# Side-chain replacements in a minibinder for an ArsR/SmtB family transcription factor

The target, an actinomycete ArsR/SmtB family transcription factor, had the sequence: MDGFTVLADPTRRRVVDALADGESDVSTLVDRLSLSQSLTSKHLKVLRDAGVVAVRIDGPRRVYRLSDQPLPDVIAWITPYYRRWSRGLDRLTELLSAEDADLPPANRKEDSDAE

The starting design, a 71-residue minibinder, had the sequence: STMERLREVLEREQREHERLFEMPWIVLAEAVERSDLEPRAAILEFMDERNRAVGDAVRAAERERRRQRAQ

Predicted starting complex, target first:
């Protein structure tokens, strides 16, 4: 299942959102999502197999968190757009720099710059 | 002022840009949730909106720099 198909399911998006603030065990997610344990576990398995979430064992508990590593196919697809965005932000930063506004005051009106 | 508004755009877009790098699954899931489009189209729309917002701000900043130099 590719990363786009994984995100198509609204229940899986609710699971992702529930993990935004940190890791959670299955019982906490069941309570927050108001789903059955079996349905919650099924969605977590899909998310884990796709690399969206990771699990660690903490004694008798399974604790889930969002992975730092999104699916390679989604990343490859968005990278050109992300890089364009980065270059645009760099350009905008350059244009808004105050360094370029250091002009002699004698040749300007009283509100000579907004810098 | 124009430059203050453009700085606000820069700061907002920088936060979103960093957020996508730090929390890609959250940001992309939100983009899909907010759209009636299928996931690929929803994510493309989100990325295009970001690039359009920054592109518009760059062009506005260039115009303002030219105006200031002409004074």
């Amino acid at each position: 299942m590719d990363g786009f198909t994984v995100l198509a399911d609204p229940t899986r998006r609710r699971v992702v959102d529930a993990l935004a603030d940190g890791e959670s065990d299955v019982s906490t997610l069941v309570d927050r999502l108001s789903l059955s344990q079996s349905l919650t576990s099924k969605h977590l398995k899909v998310l884990r197999d796709a690399g969206v979430v990771a699990v660690r064992i903490d004694g008798p508990r399974r604790v889930y968190r969002l992975s730092d590593q999104p699916l390679p196919d989604v990343i490859a697809w968005i990278t050109p757009y992300y890089r364009r965005w980065s270059r645009g932000l760099d350009r905008l930063t350059e244009l808004l720099s105050a360094e370029d506004a250091d002009l002699p005051p004698a040749n300007r009106k009283e509100d000579s710059d907004a810098e | 002022s124009t430059m203050e508004r453009l700085r606000e755009v820069l700061e907002r877009e920088q936060r979103e840009h960093e957020r996508l790098f730090e929390m890609p699954w959250i940001v992309l899931a939100e983009a899909v949730e907010r759209s009636d489009l299928e996931p690929r189209a929803a994510i493309l729309e989100f990325m295009d909106e970001r690039n359009r917002a920054v592109g518009d701000a760059v062009r506005a900043a260039e115009r303002e720099r030219r105006r200031q130099r002409a004074q």

The site was largely helical. Binder helices 1 and 3 flanked the target's Tyr81 to Leu96 segment, with helix 3 also reaching target Phe4 and Trp77. Helix 2 lay against a nonpolar target patch including Leu7, Val16 and Leu71, beside the target's charged Arg13.

All structures and effects on binding were computational predictions, not experimental measurements. Each trial altered the working design, the best found up to that point. Throughout, replaced residues belong to the binder and their contact partners to the target.

## 1. E33D and R40E

Glu33 formed a salt bridge with Arg13, while Arg40 paired with Asp2 and touched Phe4. With E33D and R40E, the modelled interaction was essentially unchanged, and the starting design was retained. Asp33 preserved its bridge, whereas Glu40 kept only Phe4, suggesting that the Asp2 pairing was dispensable.

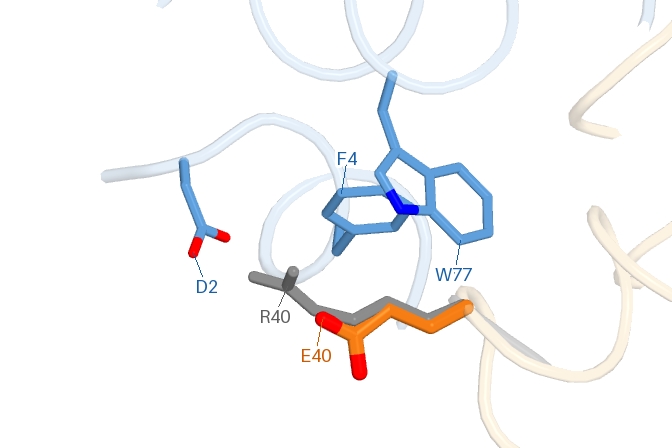
R40E is shown with target Asp2, Phe4 and Trp77, the old side chain in gray, the new in orange and target residues in blue. Dashes in these pictures mark polar contacts in a single prediction; the text counts only contacts that most of the models share.

## 2. E33R and P39S

E33R reversed the charge facing Arg13, and P39S removed a proline resting against Phe4 and Ala8. The pair was predicted to destabilize the complex greatly and was discarded. Arg33 lay close to Arg13, and Ser39 made no lasting contact, so both charge repulsion and lost packing may have contributed.

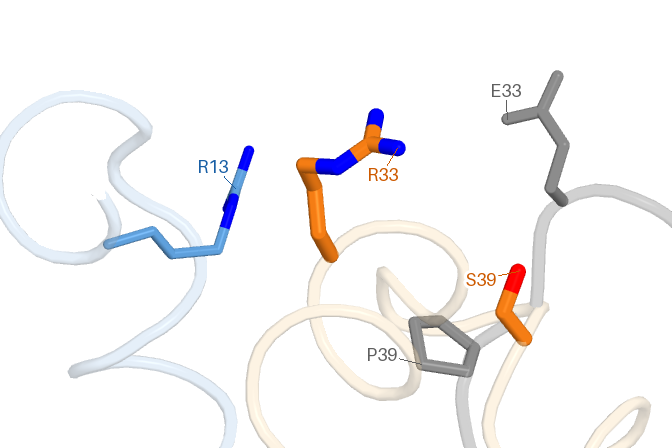
E33R and P39S are shown with target Arg13, the old binder superimposed on the new pose.

## 3. Q14H and V32I

Q14H replaced a glutamine touching Leu89, and V32I enlarged a valine against Leu7 and Arg13. Predicted binding hardly moved, and neither was kept. His14 only grazed Leu89, while Ile32 retained both partners, apparently finding room for its extra carbon.

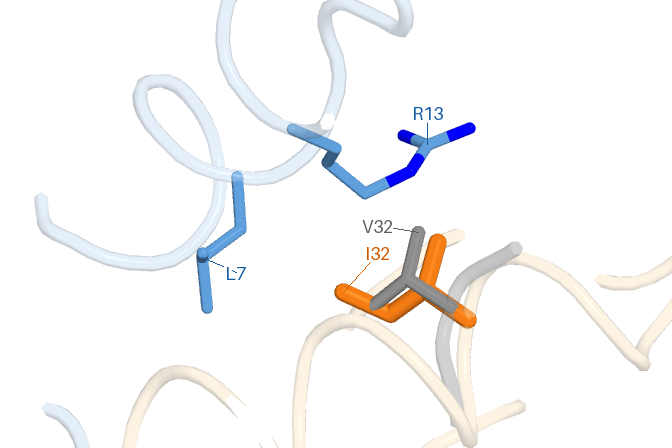
V32I is shown beside target Leu7 and Arg13.

## 4. L10I and M47R

Before L10I and M47R, Leu10 contacted Leu92, Thr93 and Leu96, and Met47 sat among Tyr81, Tyr82 and Trp85. The variant was expected to be a much weaker binder and was dropped. Ile10 kept its partners, but Arg47 held only Tyr81. Placing a charge within this aromatic cluster was the likelier cause.

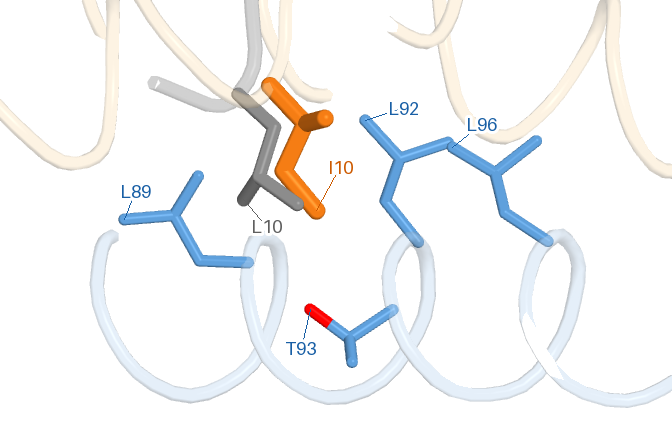
L10I is shown with target Leu89, Leu92, Thr93 and Leu96.

## 5. V32W and R69N

V32W altered the valine facing Leu7 and Arg13, and R69N an arginine with no persistent partner. The modelled interaction got weaker, so the working design stood. Trp32 reached the same residues, but binder Ile26 lost its packing against Val16, as did binder Ala29 and Glu33 against Arg13. The bulky ring may have displaced helix 2.

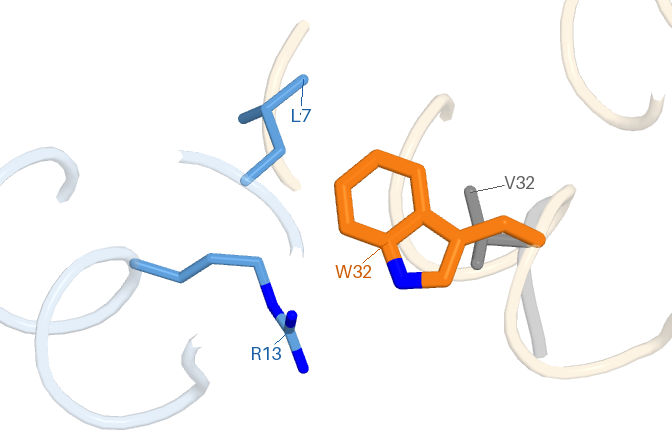
V32W is shown with target Leu7 and Arg13, the old binder superimposed on the new pose.

## 6. I43K and E62M

Ile43 lay against Phe4 and Trp77, while Glu62 paired with Arg91 and touched Leu95. Together, I43K and E62M were expected to hurt severely and were not adopted. The variant could not be placed reliably on the target, leaving its contacts unknown. Burial of a lysine and loss of the salt bridge were both plausible causes.

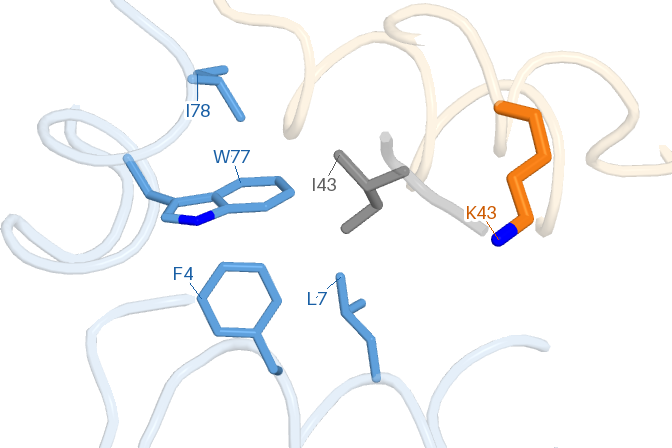
I43K is shown with target Phe4, Leu7, Trp77 and Ile78, the variant superimposed on the earlier design's pose.

## 7. L44R and R67E

L44R replaced a leucine contacting Trp77 and Tyr81, and R67E an arginine without a stable target contact. The pair was predicted to stabilize the complex and entered the working design. Arg44 retained both rings and hydrogen-bonded to Tyr81. Arginine's long stem and polar tip may have suited this site, although contacts also shifted elsewhere and neither replacement was tested alone.

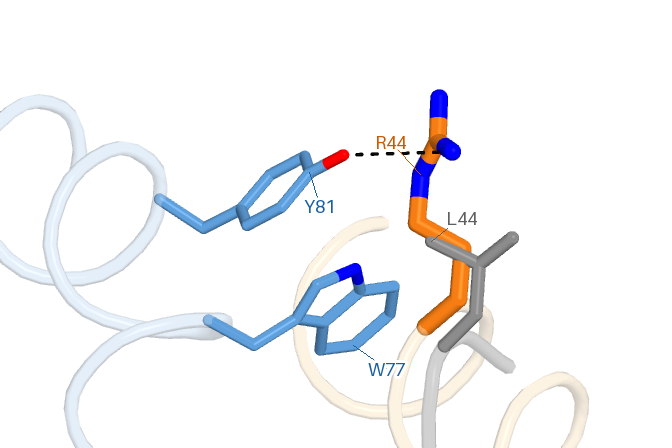
L44R is shown against target Trp77 and Tyr81.

## 8. F21R and R44L

F21R changed a phenylalanine that brushed Tyr82, and R44L removed the arginine bonded to Tyr81. The result was expected to be a weaker binder and was set aside. Arg21 remained peripheral, and Leu44 touched Trp77 and Tyr81 without the hydrogen bond. Either that loss or the new charge at position 21 could have been responsible.

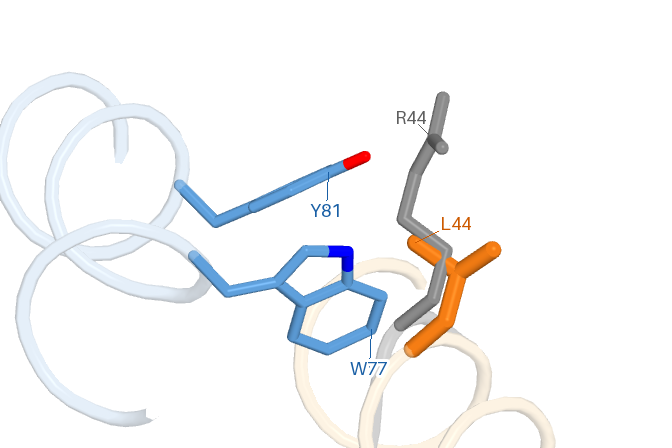
R44L is shown against target Trp77 and Tyr81.

## 9. R40Y and Q68Y

Arg40 now rested on Phe4 and Trp77, and Gln68 hydrogen-bonded to Glu99. R40Y with Q68Y made the modelled interaction far weaker, and both were discarded. Tyr40 added a hydrogen bond to Asp2, and Tyr68 met Asp102, Leu103 and Pro104. These gains did not explain the result, though binder Leu20 and Pro24 lost contact with Ile78 and Ile75, respectively.

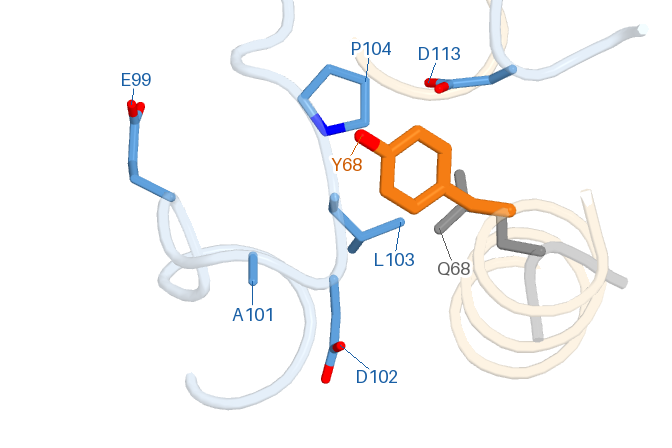
Q68Y is shown with target residues including Glu99, Asp102, Leu103 and Pro104.

## 10. M3R and E64K

M3R and E64K placed positive charges near Glu99, which Met3 touched and Glu64 only skimmed. They were expected neither to help nor to hurt and were not retained. Arg3 formed salt bridges with Glu99 and Asp100, and Lys64 contacted Glu99, but binder Gln68 lost its hydrogen bond there. Competition from water may have limited the value of these ion pairs.

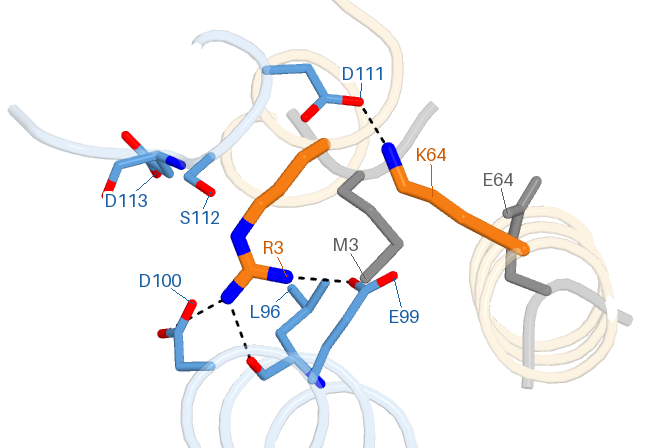
M3R and E64K are shown with target residues including Leu96, Glu99 and Asp100.

## 11. L10Y and W25V

L10Y enlarged a leucine touching Leu92 and Leu96, while W25V shrank a tryptophan spanning Val6, Leu7, Arg13, Val16, Val52 and Leu71. The modelled interaction got stronger, and this variant became the working design. Tyr10 added Leu89 and a hydrogen bond to Thr93, and Val25 settled against Val16, Pro70 and Leu71. The smaller residue perhaps let helix 2 sit more comfortably.

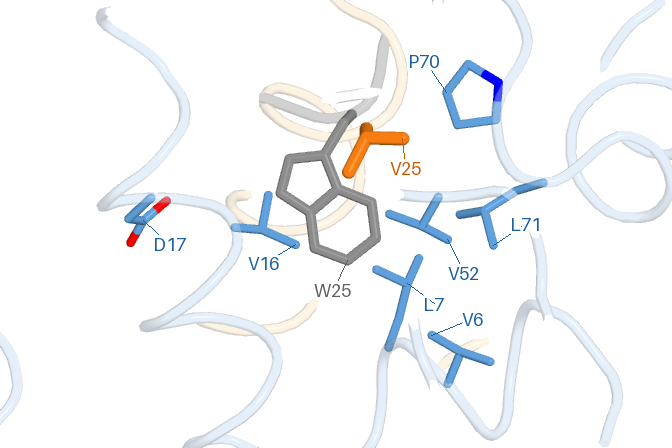
W25V is shown with target residues including Leu7, Val16, Pro70 and Leu71.

## 12. V25W and D48I

V25W restored tryptophan where valine met Val16, Pro70 and Leu71, and D48I replaced an aspartate at the fringe of Tyr81. The combination was predicted to destabilize the complex and was dropped. Trp25 additionally reached Leu7, Val52 and Leu66, and Ile48 leaned on Tyr81. The broader contacts did not account for the decline, which agreed with a preference for valine at 25 without excluding a cost from Ile48.

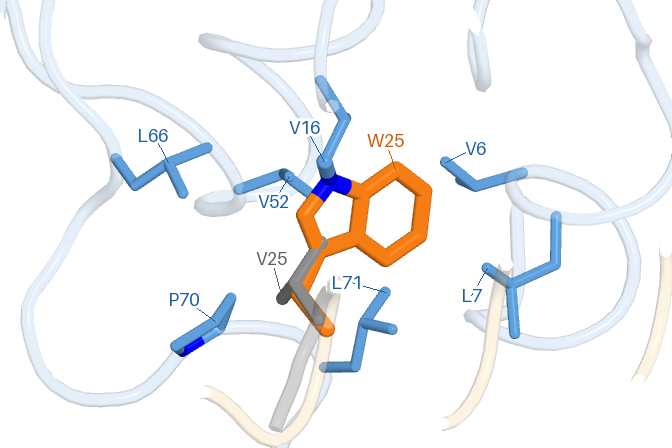
V25W is shown with target residues including Leu7, Val16, Val52 and Leu66.

## 13. Y10L and V58I

Y10L removed the tyrosine bonded to Thr93, and V58I extended a valine touching Arg91 and Leu92. Predicted stability stayed about level, leaving the working design in place. Leu10 contacted Leu92, Thr93 and Leu96, and Ile58 added Gly88 and Leu95. Either tyrosine mattered little or the isoleucine compensated for its loss.

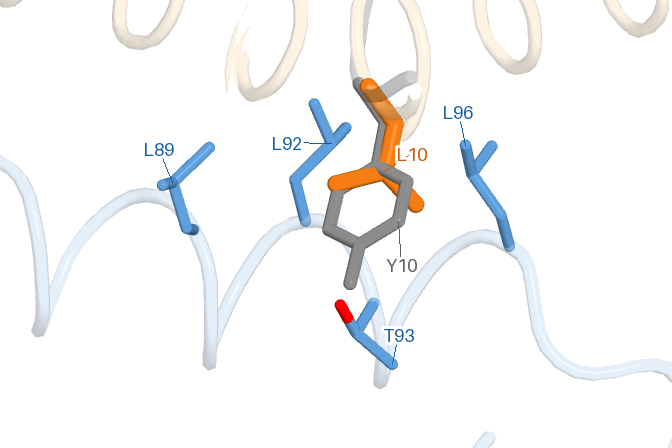
Y10L is shown with target Leu89, Leu92, Thr93 and Leu96.

## 14. D48S and V54I

Asp48 scarcely reached Tyr81, whereas Val54 lay against Trp85, Gly88 and Leu89. D48S and V54I had no appreciable predicted effect and were not carried forward. Both new residues reproduced the old contacts. Binder Arg44 lost its hydrogen bond to Tyr81, suggesting that this bond was not essential.

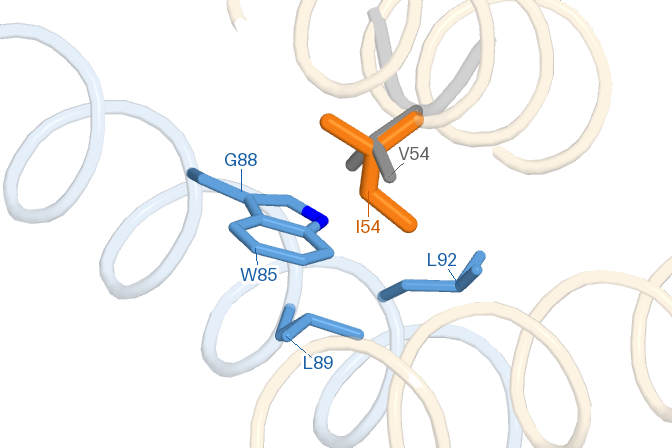
V54I is shown beside target Trp85, Gly88, Leu89 and Leu92.

## 15. L20F and M47W

L20F and M47W introduced rings at two positions touching Ile78, Tyr82 and Trp85, with Met47 also meeting Tyr81. The variant was expected to bind about equally well and was not adopted. Trp47 kept every partner, but Phe20 lost Trp85, and binder His17 lost hydrogen bonds, including that to Ser86. The aromatic cluster seemed to tolerate nonpolar bulk without rewarding it.

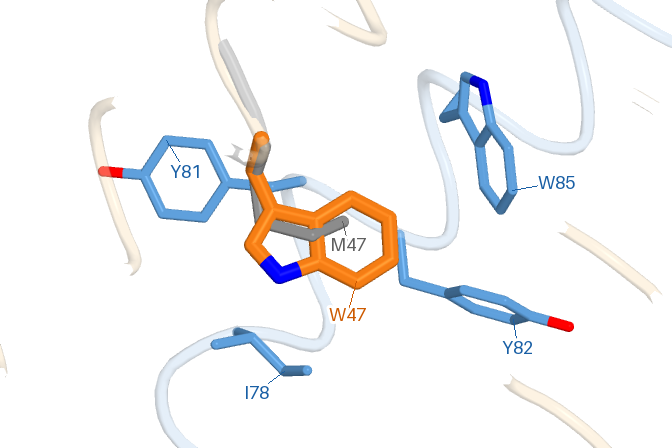
M47W is shown among target Ile78, Tyr81, Tyr82 and Trp85.

## 16. I26T and A61G

Ile26 contacted Val16, Ala20 and Leu66, and Ala61 contacted Leu95. After I26T and A61G, the modelled interaction was much the same, and the working design stood. Both smaller residues made only glancing contact with those partners, implying that close packing at these positions was not critical.

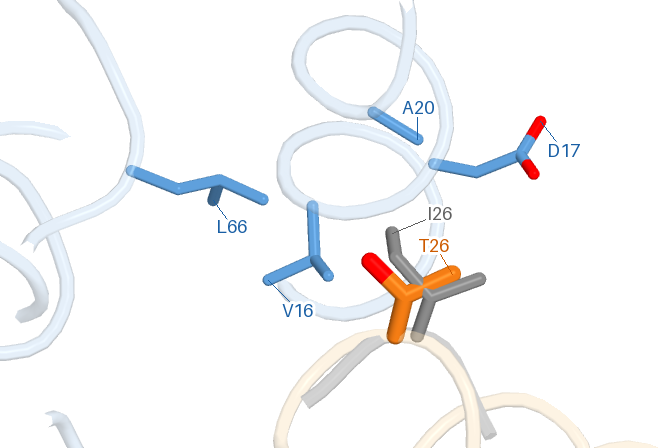
I26T is shown with target Val16, Asp17, Ala20 and Leu66.

## 17. I26V and E33S

I26V trimmed the isoleucine facing Val16, Ala20 and Leu66, and E33S removed the glutamate paired with Arg13. Expected to be a stronger binder, the variant became the working design. Val26 touched only Ala20, and Ser33 hydrogen-bonded to Arg13. The contacts offered no clear explanation, although shorter side chains may have fitted this face with less loss of flexibility.

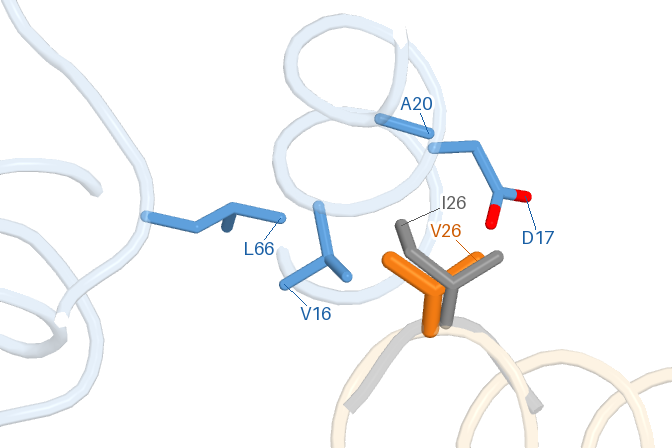
I26V is shown with target Val16, Asp17, Ala20 and Leu66.

## 18. E8I and A29D

E8I replaced a glutamate lacking a regular partner, and A29D an alanine lying against Arg13. The pair was predicted to destabilize the complex markedly and was discarded. Asp29 gained a salt bridge to Arg13 and touched Val16, but lay near Asp17, while binder Val26 lost Ala20. Repulsion and crowding probably outweighed the new bridge.

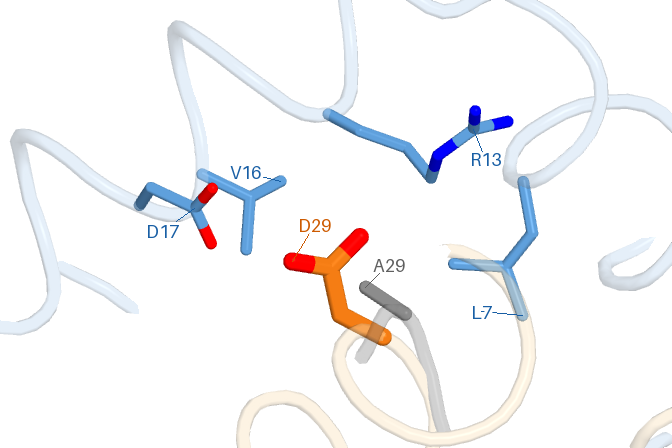
A29D is shown with target Leu7, Arg13, Val16 and Asp17.

## 19. Y10L and R44L

Y10L and R44L restored the original leucines where Tyr10 hydrogen-bonded to Thr93 and Arg44 to Tyr81. Predicted binding was little altered, and the working design was kept. Leu10 touched Leu92, Thr93 and Leu96, and Leu44 retained Trp77 and Tyr81. In this background, nonpolar packing apparently sufficed without either hydrogen bond.

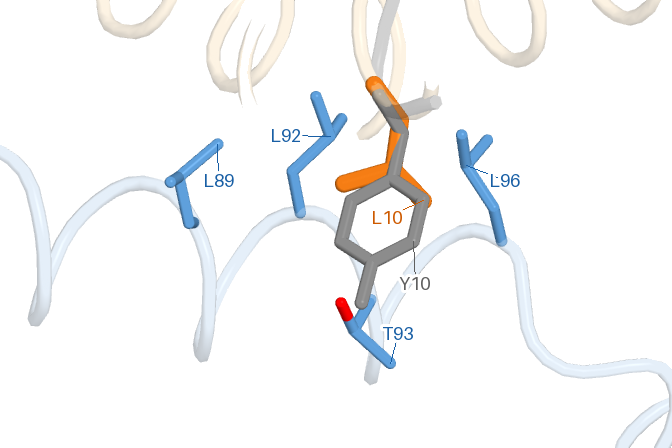
Y10L is shown beside target Leu89, Leu92, Thr93 and Leu96.

## The final design and the preferences of the target

The best design came from trial 17 and was expected to be a far stronger binder than the starting design. It carried L10Y, W25V, I26V, E33S, L44R and R67E, giving the sequence: STMERLREVYEREQREHERLFEMPVVVLAEAVSRSDLEPRAAIREFMDERNRAVGDAVRAAERERREQRAQ

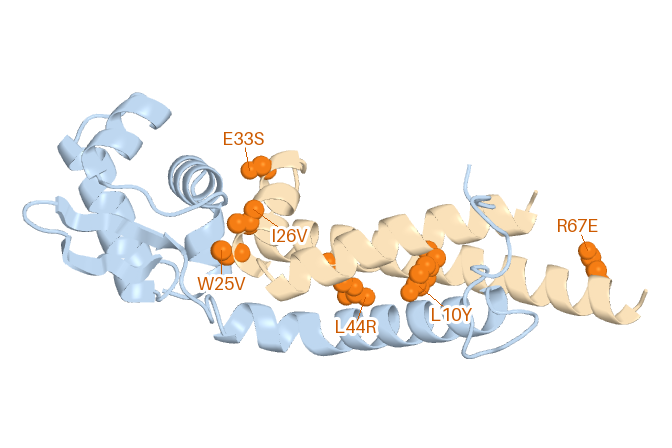
The final complex is shown with the target in pale blue, the binder in pale orange and side chains differing from the start as orange spheres.

The predictions favored nonpolar side chains against the target's aromatic residues: binder Ile43 against Phe4 and Trp77, Pro39 beside Phe4, and methionine or tryptophan at 47 among Tyr81, Tyr82 and Trp85. Valine or isoleucine at binder positions 54 and 58 continued this surface toward target Leu92. Leucine or tyrosine served at 10, and leucine or arginine at 44. Binder Glu13, His17 and Asn51 supplied hydrogen bonds around target Trp85, but were never varied.

Along binder helix 2, the predictions favored compact residues: valine at 25 and 26, alanine at 29, valine or isoleucine at 32, and serine at 33 facing target Arg13. They disfavored variants with positive charge at 33, 43 or 47, aspartate at 29, tryptophan at 25 or 32, or tyrosines at both 40 and 68. Because replacements came in pairs, these assignments remained inferences. Overall, predicted binding appeared to depend more on suitable size and charge than on additional contacts or salt bridges.